Biochemist: A histidine sits beside an aspartate on a helical face of our target, a DinB family protein from Paenibacillus. The binder is a 74-residue minibinder.

The target sequence is MASREQLLHDFAALIPFAESLRGLDEAAWTARVAPGKWAVRDIVSHMMLWDKYFLEEAIERIAQGEPLTARHLDYDAFNRDAMTFAATRSQKVILDLAIRFRSDIIRQLTMLGEERASRVYTDADGQPFAIGRYAADFIAHDAHHMAQIQRFLGREADGAIGSDLQQRT

The starting binder is MEVEVRNEEERRRVLKELAREMVRRGKGLSPVPVFIRESGRTLLAILIPKGDKVLVLVFDERGRFVRYYIFKFR

Predicted structure:
């Protein structure tokens, strides 16, 4: 079983990753990571809005001793909202929010302590919610999306080798 | 743990010293909350070690995110 500190450490990895994206120019930020896939900004907004959702509907509720309001969502509608958010906000705003929401979750999980972090809670649909499972699922989800972006940026860097001489002028 | 500092420059220095000690002490350390008294207010810093780096998240008295630091020791 992954320890609480290993999970929190791995969960925090999104923060330096999001920071690393501040240097992307607009073309890279708005480009689809592959044909038929989302753009970088869409993927980051998608991860950020899921963090906002679980911060507000689960983690803050647990910290306050209140019933969870998290429930099963229409994923297609959620993703449409994330794409709309990405198209209507600046790169700086999206990255600031991604870092802020992830940081807020980590703070509240850290301050809960071991016993409360280990409990199984009940969500608004009557389904179990366990912080360890939630964190592990999001770590895997982050890894998938971070890999999508990293592969795209690696391919763009390869293409940029030839164009680097053009931009120096 | 609780520390007292006079200003942001001293806050950064103290946090860096604590982060260095975490790296020196090695693996297996949990994220560490540190309460900081600074100019009549209390901040919370959470230090998250990974190898030779420490991510530090800083929050104000109301729990709102203030900033972060990344310290690397080599």
């Amino acid at each position: 079983m992954a320890s609480r500190e290993q999970l929190l450490h791995d969960f925090a990895a999104l923060i330096p990753f999001a920071e690393s994206l501040r240097g992307l120019d607009e073309a890279a930020w708005t480009a689809r990571v592959a044909p038929g896939k989302w753009a970088v900004r869409d993927i980051v907004s998608h991860m950020m809005l899921w963090d906002k959702y679980f911060l507000e509907e689960a983690i803050e509720r647990i910290a306050q001793g209140e019933p969870l309001t998290a429930r099963h969502l229409d994923y297609d509608a959620f993703n449409r909202d994330a794409m709309t958010f990405a198209a209507t906000r600046s790169q700086k705003v999206i990255l600031d929010l991604a870092i802020r929401f992830r940081s807020d979750i980590i703070r509240q999980l850290t301050m809960l302590g071991e016993e409360r972090a280990s409990r199984v809670y009940t969500d608004a649909d009557g389904q179990p919610f366990a912080i360890g499972r939630y964190a592990a699922d999001f770590i895997a989800h982050d890894a998938h999306h971070m890999a999508q972006i990293q592969r795209f940026l690696g391919r763009e860097a390869d293409g940029a080798i030839g164009s680097d001489l053009q931009q120096r002028t | 743990m609780e520390v007292e500092v006079r200003n942001e420059e001293e806050r950064r220095r103290v946090l860096k010293e604590l982060a260095r000690e975490m790296v020196r002490r090695g693996k297996g350390l949990s994220p560490v909350p540190v309460f900081i008294r600074e100019s009549g207010r209390t901040l919370l810093a959470i230090l998250i070690p990974k190898g030779d780096k420490v991510l530090v998240l800083v929050f104000d008295e109301r729990g709102r995110f203030v900033r972060y630091y990344i310290f690397k020791f080599r």

What does the interface look like?

Structural biologist: Every structure and binding outcome here is computed, not measured. The binder lays strands and loops across the target's helices. Its I48 and K50 meet that histidine, H9, while its P33, I46, L57 and F59 cover a target stretch from S103 to M111.

Biochemist: Is binding lost with the binder mutation L29Y?

Structural biologist: No, it's predicted to be preserved. Leucine and tyrosine alike only graze target E5 from this loop, so the ring adds little. The starting design remains the incumbent, our best so far.

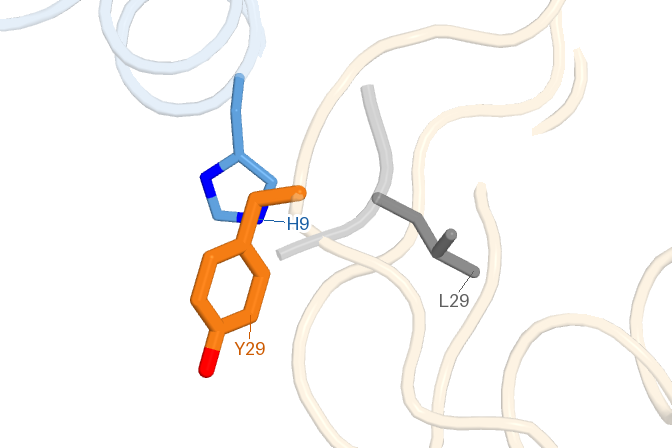
L29Y near target H9, with the old binder laid onto the new pose; in close-ups, old side chains are gray, new ones orange and target residues blue. These views use one predicted model apiece and draw its polar contacts as dashes; the text goes by what most predictions agree on, which may be fewer bonds.

Biochemist: Would L57F be expected to bind less well than the incumbent?

Structural biologist: Yes, much weaker binding is predicted. L57, on the fourth strand, nestles against target I15 and I106. The mutant has no reliable placement, perhaps because a rigid ring cannot fit there.

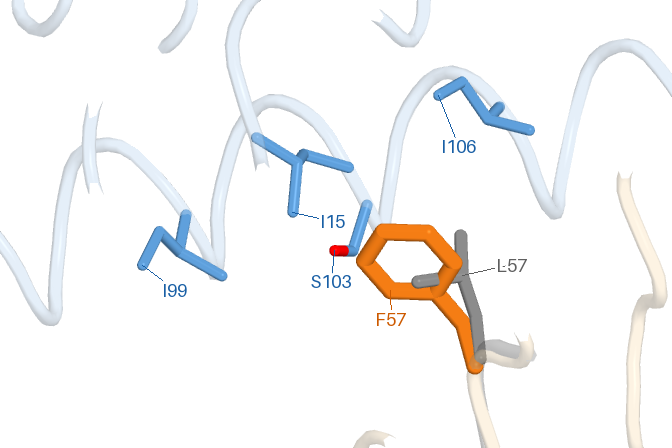
L57F laid onto the earlier pose, with target I15, I99, S103 and I106.

Biochemist: Does F59L favour binding or disfavour it?

Structural biologist: It favours it, in the prediction, and becomes the incumbent. F59, on the same strand, touches target S103 and R107. Leucine keeps only R107, but binder I46 gains target I106, suggesting that the smaller residue lets the sheet settle closer.

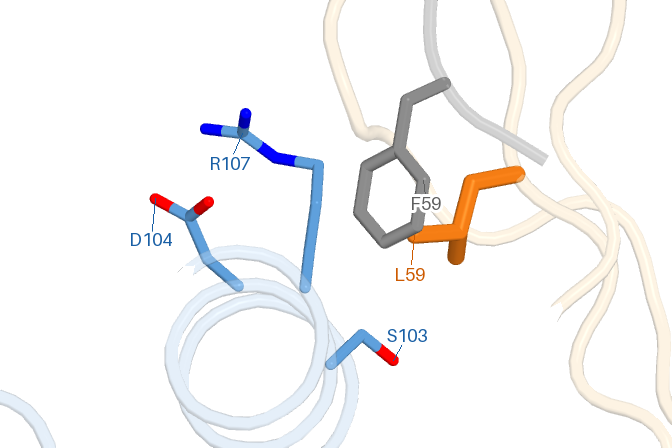
F59L with target S103, D104 and R107.

Biochemist: Is binding preserved, improved or reduced following I48V?

Structural biologist: Sharply reduced, by prediction. I48, on the third strand, rests on target L8 and H9. Valine is a carbon shorter and may cover them less well, though its pose is too uncertain to tell.

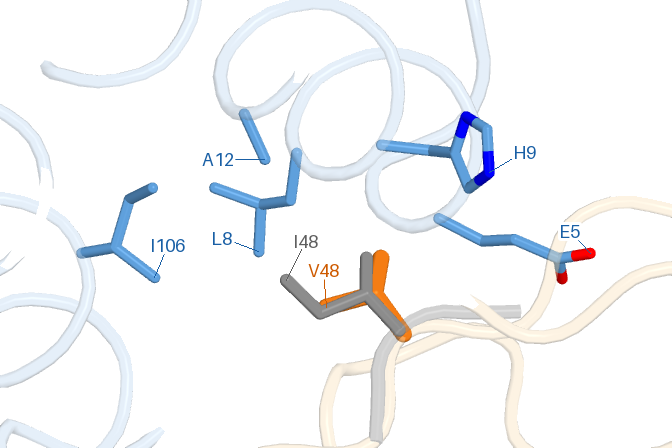
I48V laid onto the earlier pose, with target E5, L8, H9, A12 and I106.

Biochemist: Is binding lost with I46V?

Structural biologist: Yes, predicted binding declines. I46, also on the third strand, spans target I106, R107 and T110. The mutant cannot be placed with confidence; the missing carbon probably helps fill that space.

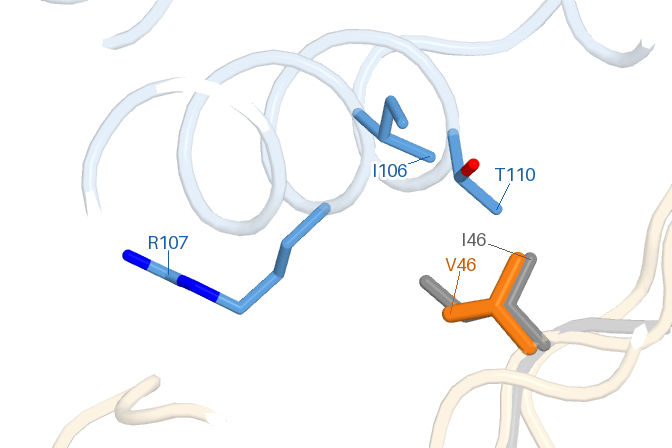
I46V with target I106, R107 and T110.

Biochemist: Is L55Q predicted to bind less well?

Structural biologist: Yes, weaker binding is expected. L55, on the fourth strand, covers target A12. Glutamine turns to target H9 instead, hydrogen bonding to its side chain and backbone, while binder Y68 loses target E19. The new bonds apparently don't repay the lost packing.

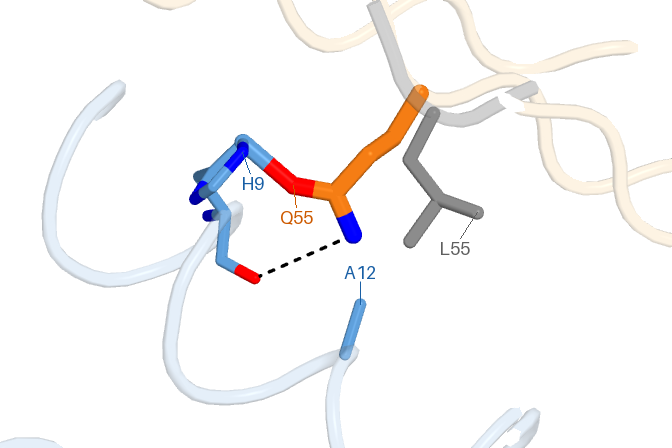
L55Q with target H9 and A12.

Biochemist: Does P33G favour binding or disfavour it?

Structural biologist: It strongly disfavours it in the model, leaving no dependable pose. The proline, on the second strand, lies against target T110 and M111. Glycine removes that surface and probably loosens the backbone too.

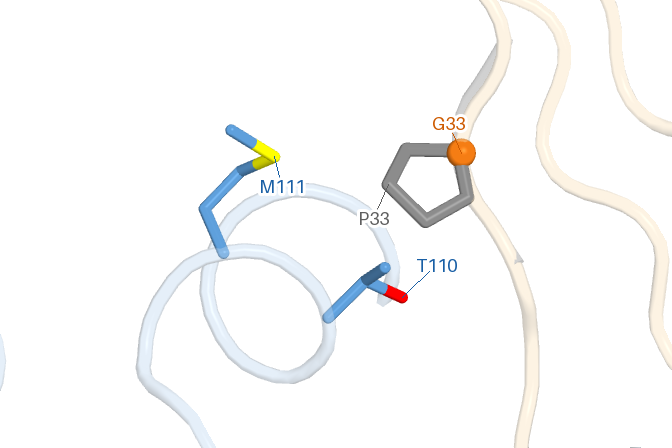
P33G laid onto the earlier pose, with target T110 and M111.

Biochemist: Is binding preserved, improved or reduced after K50M?

Structural biologist: Greatly reduced, as computed, and the pose becomes uncertain. K50, on the third strand, leans on target H9 and forms a salt bridge with target D10. Methionine is similarly long but neutral, which suggests the charge matters.

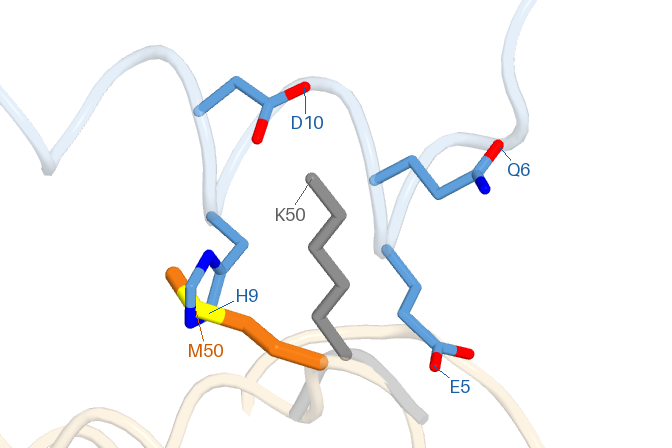
K50M laid onto the earlier pose, with target E5, Q6, H9 and D10.

Biochemist: Is binding lost with L55R?

Structural biologist: Yes, predicted binding falls steeply. A long, charged side chain replaces the leucine over target A12, and no convincing pose emerges. Taken with glutamine, this suggests the spot prefers a nonpolar partner.

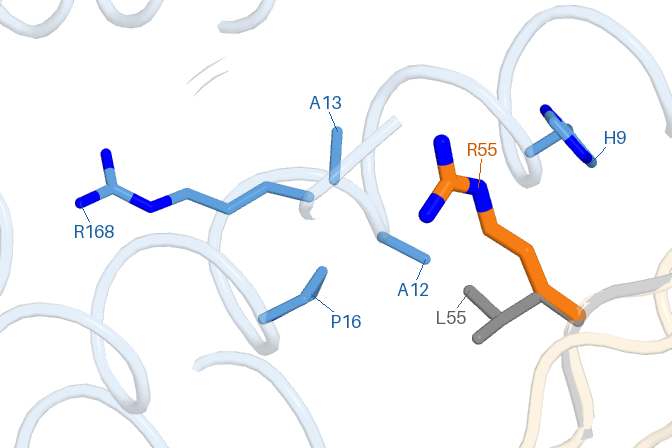
L55R with target H9, A12, A13, P16 and R168.

Biochemist: Would weaker binding be expected from F65Y?

Structural biologist: No, better binding is predicted. This loop ring sits against target I15, E19 and I99. Tyrosine keeps all three and adds a hydrogen bond to E19, the likely source of the gain. The mutant becomes the incumbent.

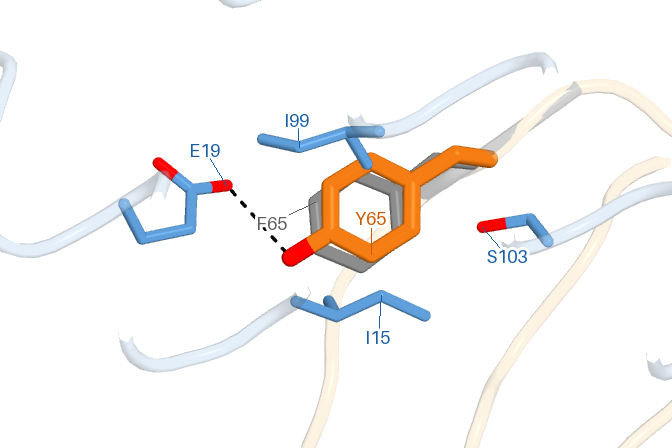
F65Y with target I15, E19, I99 and S103.

Biochemist: Does K50E favour binding or disfavour it?

Structural biologist: It heavily disfavours predicted binding. Glutamate hydrogen bonds to target Q6 and H9, but trades the salt bridge with target D10 for a negative charge beside it. As with methionine, losing the positive charge seems costly.

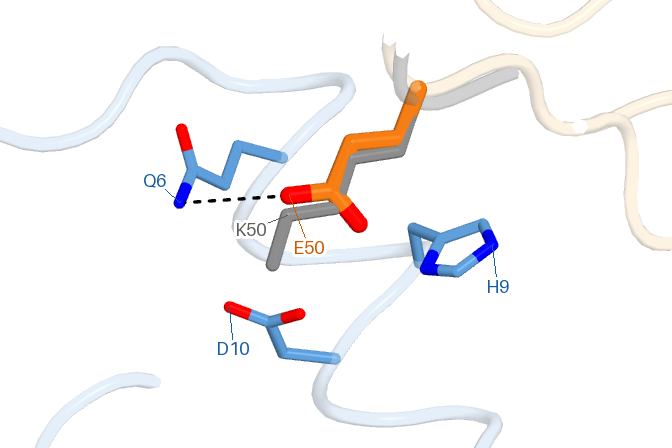
K50E with target Q6, H9 and D10.

Biochemist: Is binding preserved, improved or reduced following Y65N?

Structural biologist: Much reduced in the prediction, with no trustworthy pose. Asparagine can hydrogen bond, but is probably too small to replace the ring across target I15, E19 and I99.

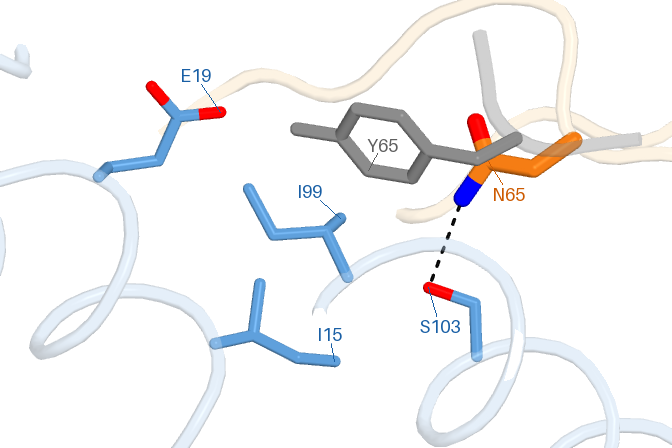
Y65N with target I15, E19, I99 and S103.

Biochemist: Is binding lost with S30A?

Structural biologist: No, it's expected to hold. This loop serine skims target R4, E5 and E114, and alanine skims only R4. The hydroxyl seems to contribute little in this design, and the incumbent stays.

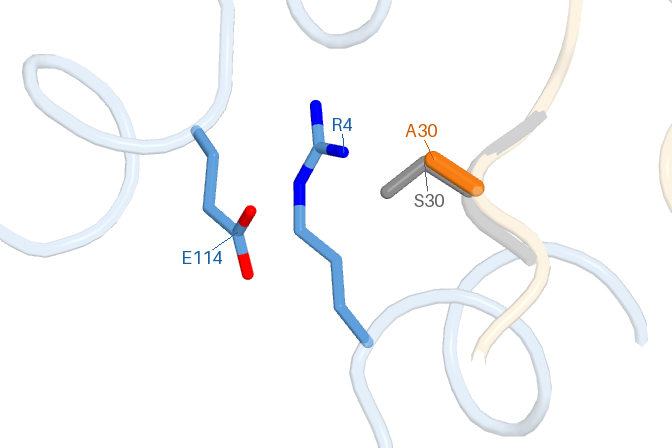
S30A with target R4 and E114.

Biochemist: Would L29M together with Y65T be expected to bind less well?

Structural biologist: Yes, far weaker binding is expected, and the placement is doubtful. Binder L29 only brushes target E5, whereas Y65 supplies packing and the bond to target E19. Losing the ring is the likelier cause, given the asparagine result, but neither mutation is tested alone.

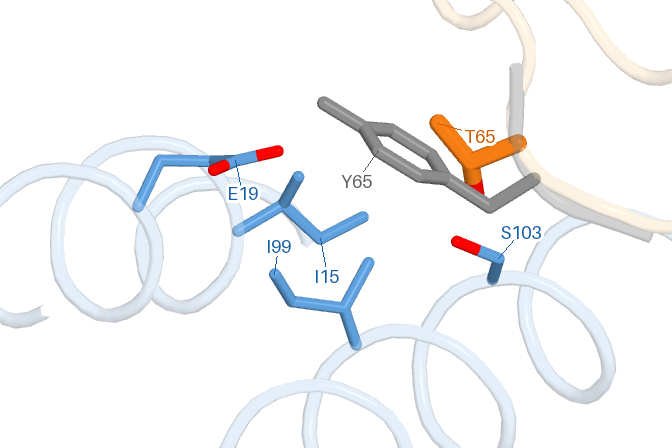
Y65T laid onto the earlier pose, with target I15, E19, I99 and S103.

Biochemist: Does I48T favour binding or disfavour it?

Structural biologist: Neither, the prediction suggests, so the incumbent stands. Threonine keeps target L8 and H9 and adds a backbone hydrogen bond to H9. It is about valine's size, so shortness alone cannot explain the valine result. The new bond may compensate, or the Y65 now present may help.

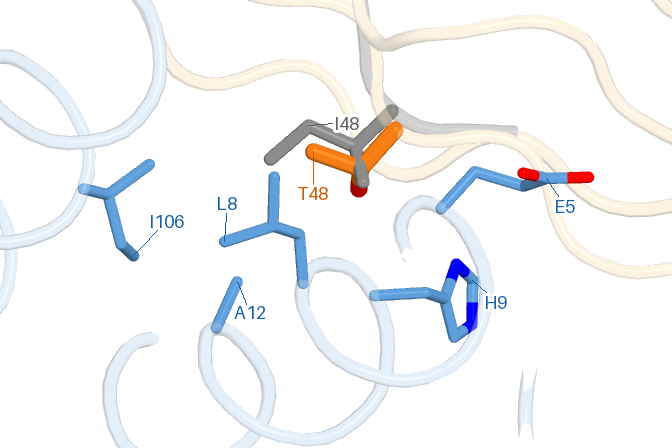
I48T with target E5, L8, H9, A12 and I106.

Biochemist: Is binding preserved, improved or reduced with P49R?

Structural biologist: Greatly improved, by prediction, making this the incumbent. The third-strand proline merely touches target E5, while arginine forms a salt bridge with it. Binder S30 also gains a hydrogen bond to E5, and binder P31 reaches target R4 and T110. Both the charge and a strand freed of proline could contribute.

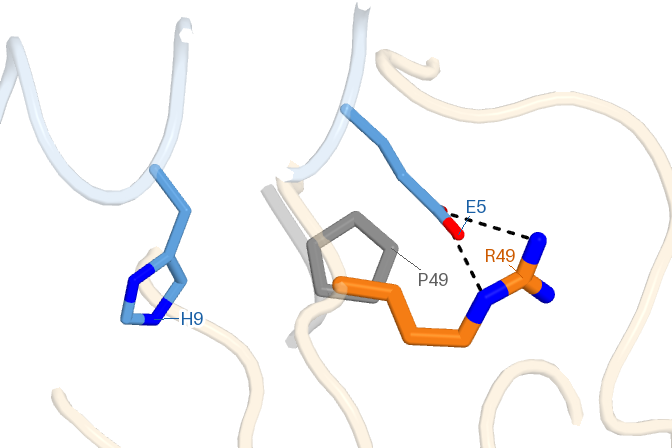
P49R with target E5 and H9.

Biochemist: Is binding lost when R49S and K53A come together?

Structural biologist: No, it's predicted to be preserved, and the incumbent stays. Serine replaces the salt bridge with a hydrogen bond to target E5, and binder S30 loses its own bond there. On the fourth strand, alanine gives up lysine's faint touch on target H9. So the earlier gain may owe more to removing proline, or to a polar contact with E5, than to charge, though the paired mutation blurs that inference.

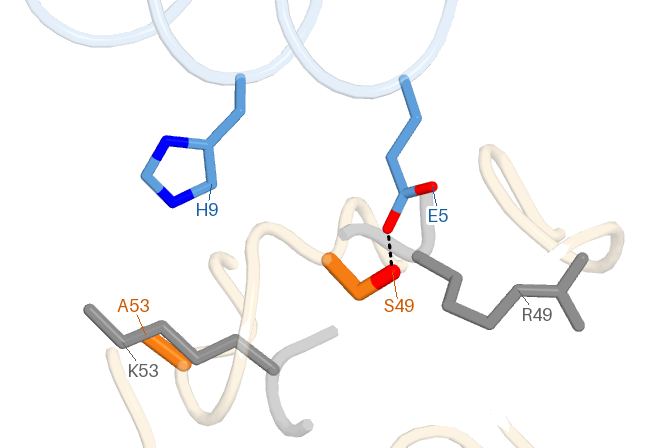
R49S and K53A with target E5 and H9.

Biochemist: Is L29K with I48L predicted to bind less well?

Structural biologist: No, better binding is expected, and both are kept. Binder L29 has no steady partner by now, while lysine grazes target R4 and E114. L48 keeps target L8 and H9 but releases E5, against which binder R49 now packs. Binder L55 gains target P16, although binder S30 loses its bond to E5 and P33 loses target M111. These mixed shifts don't single out either mutation.

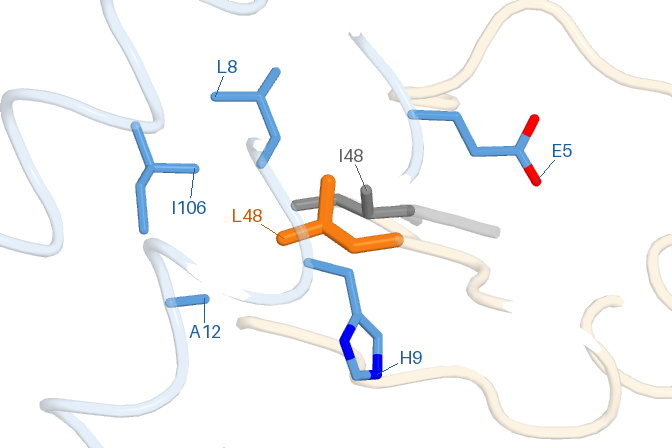
I48L with target E5, L8, H9, A12 and I106.

Biochemist: Which design comes out best overall?

Structural biologist: That one, carrying L29K, I48L, P49R, F59L and F65Y. Its modelled interface is confident, and its predicted binding is far better than the starting design's.

Its sequence is MEVEVRNEEERRRVLKELAREMVRRGKGKSPVPVFIRESGRTLLAILLRKGDKVLVLVLDERGRYVRYYIFKFR

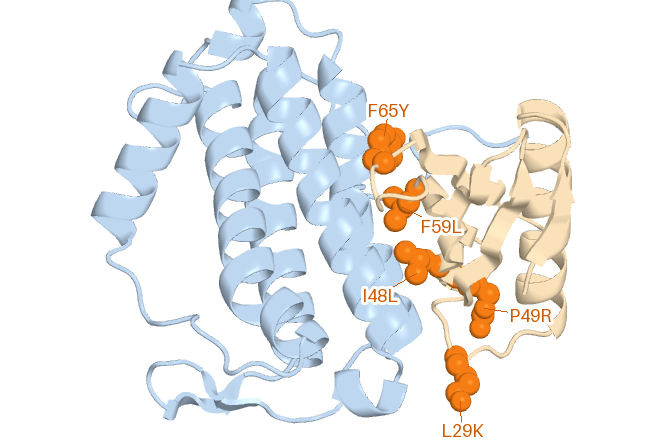
The final complex, with the target pale blue, the binder pale orange and side chains that differ from the start as orange spheres.

Biochemist: What does this target want from a binder?

Structural biologist: The predictions favour a closely fitted nonpolar core: binder P33 on target T110, I46 across target I106, R107 and T110, and leucines at 55, 57 and 59, facing target A12, I15 and R107 respectively. Binder position 48 covers target L8 and H9, accepting isoleucine, threonine or, alongside K29, leucine.

Around that core, they favour lysine at 50 for target D10, tyrosine at 65 for target I15, E19 and I99, and arginine or perhaps serine at 49 for target E5. Binder positions 29 and 30 look tolerant.

They argue against rings at 57 or 59, valine at 46 or 48, glycine at 33, proline at 49, polar residues at 55, a neutral or acidic residue at 50, and small residues at 65. Extra hydrogen bonds appear to help only when the packing and charge pairing around them survive.